# Editing a minibinder against a Streptomyces acyl carrier protein

The target is an acyl carrier protein from Streptomyces.

Target sequence: MSFDELKNIMISMGMSGEDIHPQVSREDAGLDSIAVVELALVLRRDRDVQVTEDELAATGTIGDIAALIAAR

Starting binder sequence: NPPPMSKEALRALLARLMRILRLMLEQLRSEPDPSRKQRSKIRQIEVILERLDDMIDDPEEEDVMAHAKAIEAAA

Computed backbone of the complex, before any changes:
């Protein structure tokens, strides 16, 4: 999955595209605990990517999330 | 193995989670001059409310419980 595909998923969840860049932290992009759960569900349900909320919460930046997904 | 929650119990939990989210949304919408991050949070909660409403007829325990954990922790 590309970074652009991840960004589109995050926008579909209601997040602001202006805040979604590889170097931005999860916190600065607005990925709080609720948003992390929602992202994990969308990835599992819509993209068949098995990533847990705990794994997402352990990343630092949005680029780290894209790398985590790519490794799956 | 433990018995799964009934569909009726899952629907009751969903209704409670949706009430919590609506209260959070009302509080966020009451802020004058919201920032971009506050507006994004409003949109995120609106999307989540639609997803919970869509699952009410055939709720999945795993999905309901994941939302319950996150929403109750945030409240």
């Amino acid at each position: 999955m590309s970074f652009d595909e991840l960004k589109n998923i995050m926008i579909s969840m209601g997040m602001s595209g202006e805040d979604i860049h590889p170097q931005v932290s999860r916190e600065d992009a607005g990925l709080d605990s609720i948003a992390v759960v929602e992202l994990a569900l969308v990835l599992r349900r819509d993209r068949d990517v098995q990533v847990t909320e705990d794994e997402l919460a352990a990343t630092g930046t949005i680029g780290d999330i894209a790398a985590l997904i790519a490794a799956r | 193995n433990p018995p799964p929650m009934s569909k009726e119990a899952l629907r009751a939990l969903l209704a409670r989670l949706m009430r919590i989210l609506r209260l959070m949304l009302e509080q966020l919408r009451s802020e004058p001059d919201p920032s971009r991050k506050q507006r994004s949070k409003i949109r995120q909660i609106e999307v989540i409310l639609e997803r919970l409403d869509d699952m009410i007829d055939d709720p999945e325990e795993e999905d309901v419980m994941a939302h319950a954990k996150a929403i109750e922790a945030a409240a």

All structures and outcomes here are computed rather than measured, and real binding may differ.

## Salt bridges and their neighbours

Is valine in place of the binder's Arg51 a help, a hindrance or neither? In the starting binder, our first working design, this helix 2 arginine rests against the target's Glu38 and forms a salt bridge with it.

Result: A large predicted hindrance. The binder can no longer be placed reliably on the target, probably because short, uncharged valine cannot pair with the glutamate.

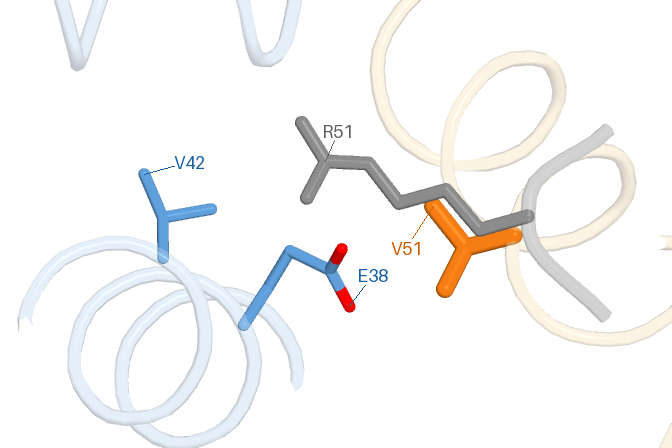
Valine (orange) in place of the binder's Arg51 (gray), with the target's Glu38 and Val42 (blue). These views use one predicted model apiece and draw its polar contacts as dashes; the description keeps to bonds found in a majority of the models.

How do methionine in place of the binder's Arg36, proline in place of Val47 and serine in place of Ala74 alter the interaction? The arginine lies against the target's Ser16 and Glu18 and pairs with its Asp19. The valine touches target Met13, and the alanine target Ile34.

Result: The modelled interaction is greatly diminished, with no dependable arrangement. Proline may distort helix 2 and methionine lacks the charge for a salt bridge, but their shares cannot be separated.

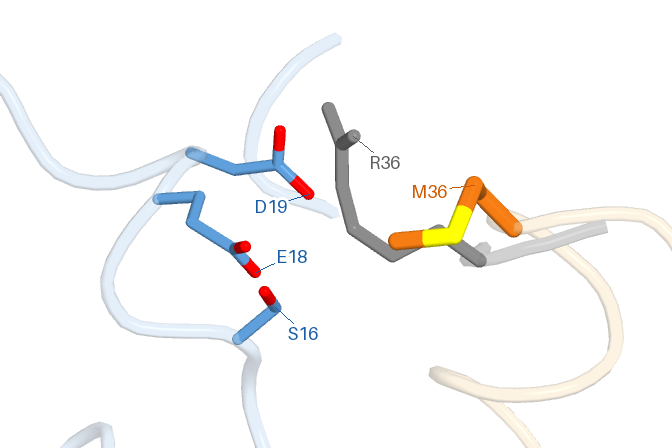
Methionine in place of the binder's Arg36, laid onto the working design's pose near target Ser16, Glu18 and Asp19.

If we put phenylalanine in place of the binder's Glu62, glutamate in place of Asp63 and arginine in place of Ile71, do we lose affinity? On helix 3, Glu62 grazes target Arg44, Asp63 forms salt bridges with target Arg44 and Arg45, and Ile71 meets target Ile34.

Result: Yes, predicted affinity falls sharply, and the binder's position becomes uncertain. A charged arginine may suit the target's nonpolar Ile34 poorly, though any of these edits could contribute.

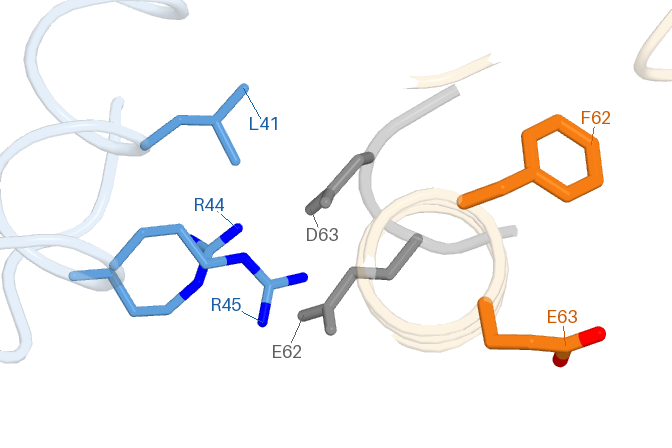
Glutamate in place of the binder's Asp63 and phenylalanine in place of Glu62, laid onto the working design's pose near target Leu41, Arg44 and Arg45.

## Helix 2 along the target's loops

With histidine in place of the binder's Gln44, would binding suffer? The glutamine nestles against Gly14 and Met15 in a target loop.

Result: Yes, binding is predicted to suffer badly, and no clear docking emerges. A rigid ring may fit this loop less well than a slender, flexible glutamine.

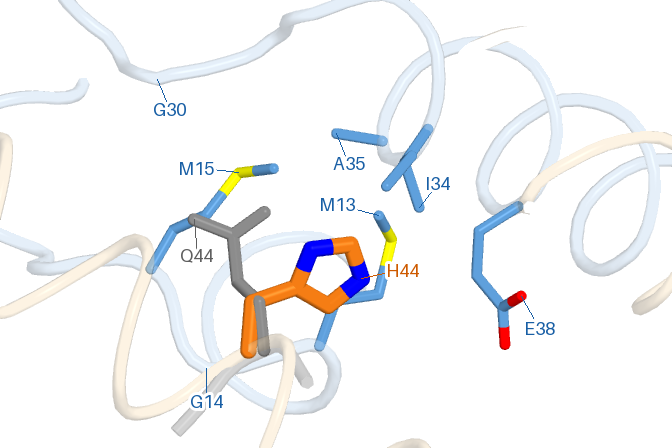
Histidine in place of the binder's Gln44, among target residues including Met13, Gly14, Met15 and Gly30.

Are valine in place of the binder's Arg36, alanine in place of Ser40 and arginine in place of Lys41 expected to enhance or reduce affinity? Arg36 pairs with target Asp19, Ser40 hydrogen-bonds to the backbone of target Gly14, and Lys41 forms a salt bridge with target Asp32.

Result: They are expected to reduce it greatly, leaving no trustworthy pose. Valine and alanine cannot make the old polar links, which may explain the combined loss.

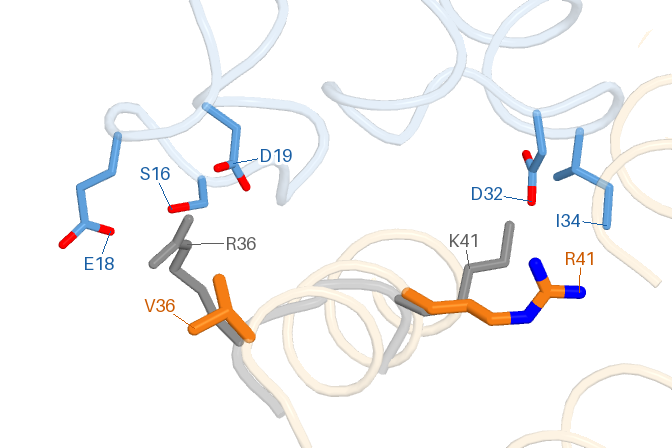
Valine in place of the binder's Arg36 and arginine in place of Lys41, laid onto the working design's pose near target Glu18, Asp19 and Asp32.

Could you say whether glycine in place of the binder's Lys41, the partner of target Asp32, is favourable?

Result: It is predicted to be about neutral, so the working design stays unchanged. The binder sits differently, and the glycine makes no lasting contact. The salt bridge seems dispensable, although the new pose may compensate for its loss.

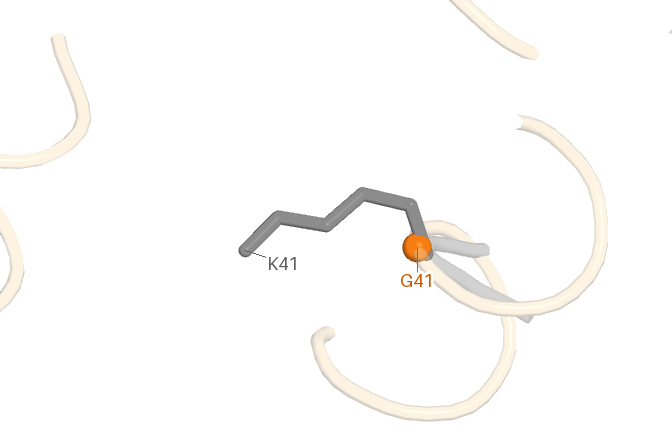
Glycine in place of the binder's Lys41, with the old binder laid onto the new pose.

What is the verdict on glutamate in place of the binder's Arg36, arginine in place of Lys41 and glutamine in place of Glu60? Arg36 and Lys41 pair with target Asp19 and Asp32, while Glu60, in a binder loop, only brushes target Arg45.

Result: A major predicted hindrance, with the binder's placement unresolved. Repulsion between the new glutamate and the target's Glu18 and Asp19 is plausible, but this design does not isolate it.

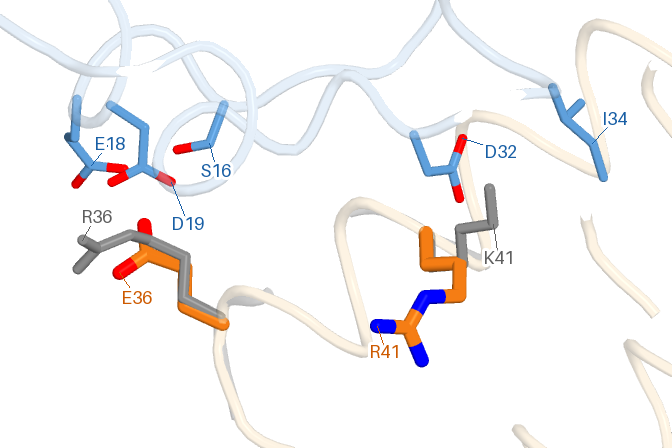
Glutamate in place of the binder's Arg36 and arginine in place of Lys41, laid onto the working design's pose near target Glu18, Asp19 and Asp32.

## Contacts across helices 2 and 3

How does the interaction change with valine in place of the binder's Lys37, glycine in place of Arg43 and isoleucine in place of Ala70? The lysine touches target Asp28 and the arginine target Gly14, each hydrogen-bonding to the backbone. The alanine sits against target Ile34 and Val37.

Result: The computed interaction is much diminished, and no convincing complex appears. Lost hydrogen bonds, a helix loosened by glycine and crowding by isoleucine are all possible causes.

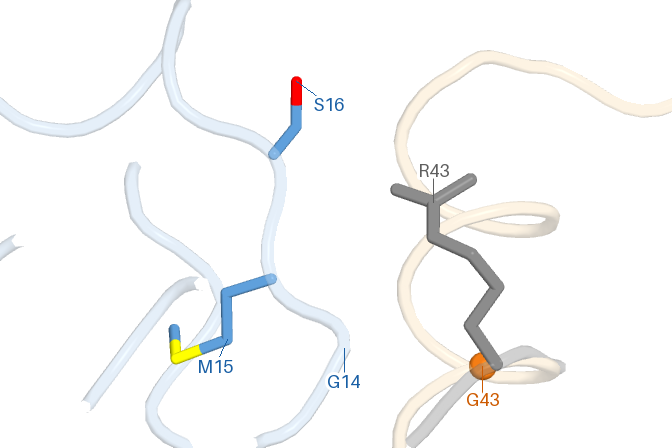
Glycine in place of the binder's Arg43, laid onto the working design's pose near target Gly14, Met15 and Ser16.

Do we lose affinity with glutamate in place of the binder's Arg43, lysine in place of Arg51 and tyrosine in place of Ala70? The old residues meet the target's Gly14, its Glu38, and its Ile34 and Val37, respectively.

Result: Yes, predicted affinity drops steeply, and the pose is uncertain. Lysine keeps the positive charge, but its own effect is hidden by a charge reversal and a bulky ring, either of which could disturb the fit.

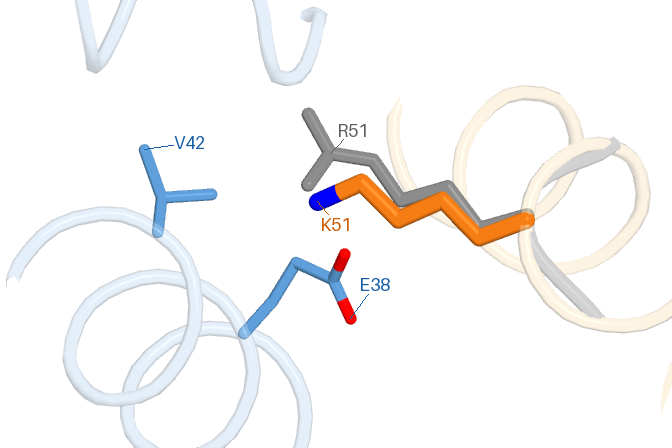
Lysine in place of the binder's Arg51, laid onto the working design's pose near target Glu38 and Val42.

Would binding suffer with only lysine in place of the binder's Ala70, which touches target Ile34 and Val37?

Result: Yes, modelled binding suffers greatly, with no reliable placement. A long, charged side chain probably fits poorly where a methyl group meets a nonpolar surface.

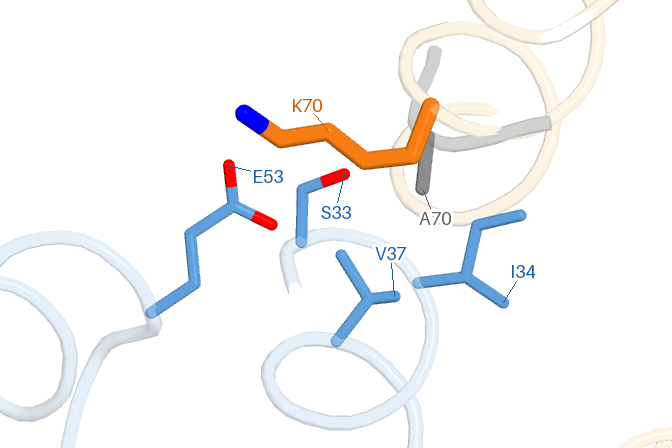
Lysine in place of the binder's Ala70, near target Ser33, Ile34, Val37 and Glu53.

Is tyrosine in place of the binder's Arg36 expected to enhance or reduce affinity? The arginine contacts target Ser16, Glu18 and Asp19.

Result: A large reduction is expected. The binder changes pose, and the tyrosine finds no steady partner. This lone edit suggests that arginine's positive charge helps hold the binder at this acidic patch.

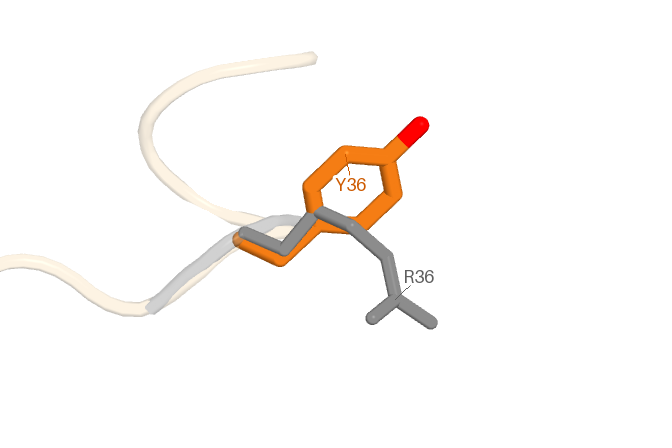
Tyrosine in place of the binder's Arg36, with the old binder laid onto the new pose.

Is leucine in place of the binder's Ala70, beside target Ile34 and Val37, a favourable change?

Result: No, it is predicted to be highly unfavourable, and the docking is unclear. Since nonpolar leucine and charged lysine both fare badly, size is the likelier problem.

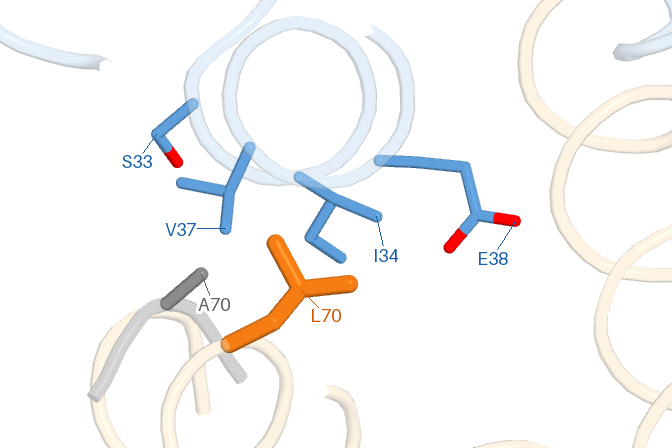
Leucine in place of the binder's Ala70, near target Ser33, Ile34, Val37 and Glu38.

## Around the target's Glu38 and beyond the interface

Is glutamine in place of the binder's Lys69 a help, a hindrance or neither? This helix 3 lysine has no consistent contact with the target.

Result: Neither, according to the prediction, and the edit is not kept. Glutamine also stays out of steady contact, which probably explains why little changes.

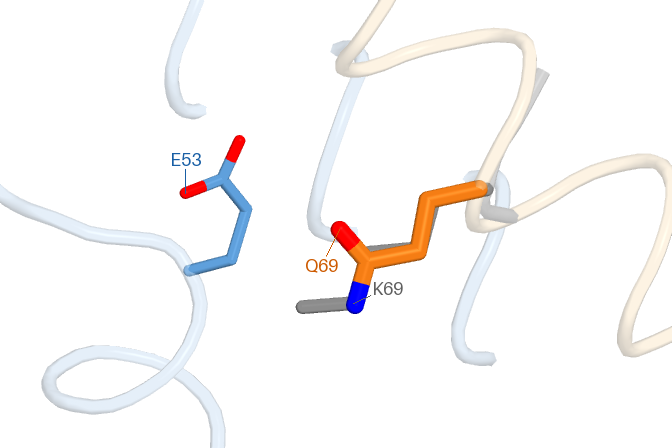
Glutamine in place of the binder's Lys69, with target Glu53.

How does alanine in place of the binder's Arg51, the salt-bridge partner of target Glu38, alter the interaction?

Result: The predicted interaction is greatly diminished. The binder settles differently, and the alanine has no stable contact. Together with the valine edit, this suggests that the position needs reach and positive charge.

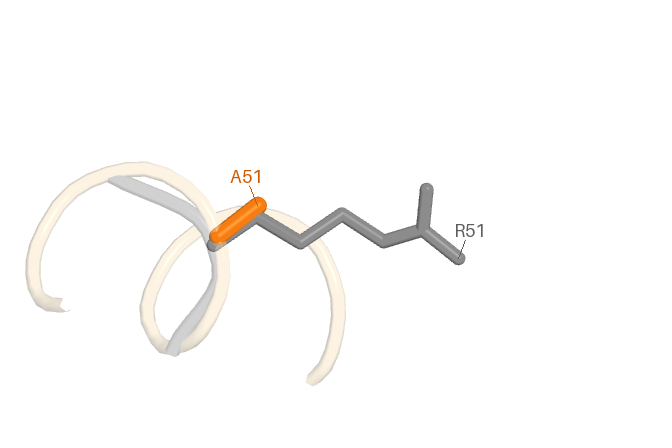
Alanine in place of the binder's Arg51, with the old binder laid onto the new pose.

If we put serine in place of the binder's Val47, lysine in place of Ile56 and phenylalanine in place of His67, do we lose affinity? The valine touches target Met13, the isoleucine has no regular target contact, and the histidine hydrogen-bonds to target Glu38.

Result: No, we gain a great deal of predicted affinity, and this becomes the working design. The binder's Ser47 still touches target Met13 and now hydrogen-bonds to target Glu38. Its Phe67 lies against target Val37, Glu38 and Leu41, while its Lys56 makes no steady contact.

Elsewhere, the binder's Arg43 gains a hydrogen bond to target Ser16 and its Ile48 reaches target Ile34. Its Ala70 loses touch with target Val37, and its Ala74 with target Ile34. Serine may take over histidine's polar role while phenylalanine covers a largely nonpolar patch, but no edit can be credited alone.

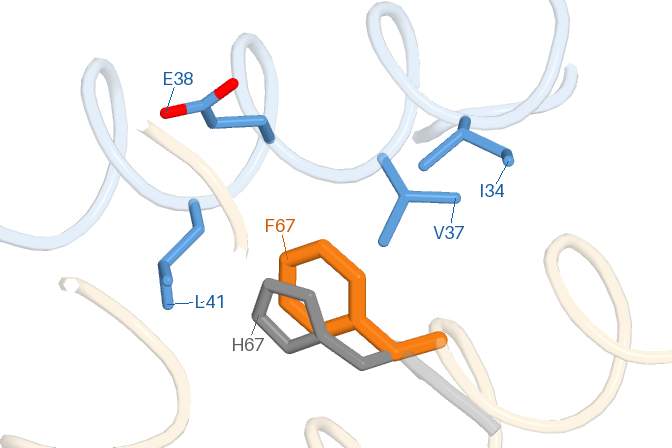
Phenylalanine in place of the binder's His67, with target Ile34, Val37, Glu38 and Leu41.

Would binding suffer with aspartate in place of Ala15 in this working design? The alanine sits on binder helix 1, without persistent target contact.

Result: No, binding is predicted to improve, and the edit is carried forward. The aspartate makes no steady contact either, so the contacts do not explain the gain.

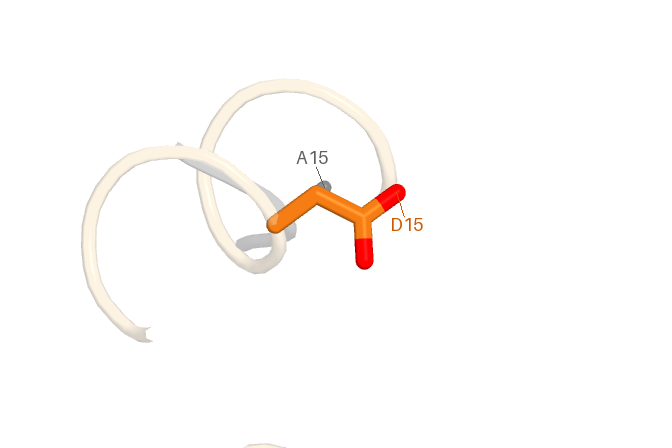
Aspartate in place of the binder's Ala15, with no target residue close enough to be drawn.

## The whole interface

The best design carries Asp15, Ser47, Lys56 and Phe67. It is predicted to bind far better than the starting binder, and its interface is modelled with confidence.

Final binder sequence: NPPPMSKEALRALLDRLMRILRLMLEQLRSEPDPSRKQRSKIRQIESILERLDDMKDDPEEEDVMAFAKAIEAAA

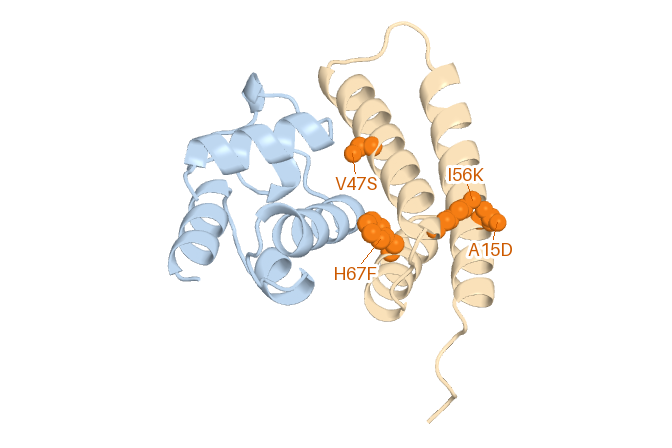
The final complex, with the target pale blue, the binder pale orange and side chains that differ from the start as orange spheres.

What does this target want from a binder? On binder helix 2, the predictions favour long, positive side chains facing acidic patches: Arg36 against target Glu18 and Asp19, and Arg51 against target Glu38. They also favour the binder's Gln44 over histidine beside the target's Gly14 loop. The binder's Ser40 and Arg43 hydrogen-bond to that loop, though neither is tested alone, and its Lys41 appears less essential.

On binder helix 3, the predictions favour a small Ala70 against target Ile34. They favour aromatic Phe67 over target Val37 and Leu41 when it comes with the binder's small, polar Ser47 and its Lys56. The binder's acidic Asp63 pairs with target Arg44 and Arg45, and its nonpolar Ile71 meets target Ile34, although their individual importance is unknown. Outside the interface, binder Asp15 is favoured for reasons that remain unclear.

The predictions argue against removing the binder's Arg36 or Arg51 and against enlarging its Ala70. Less certainly, they also discourage proline at binder position 47 and a charge at position 71.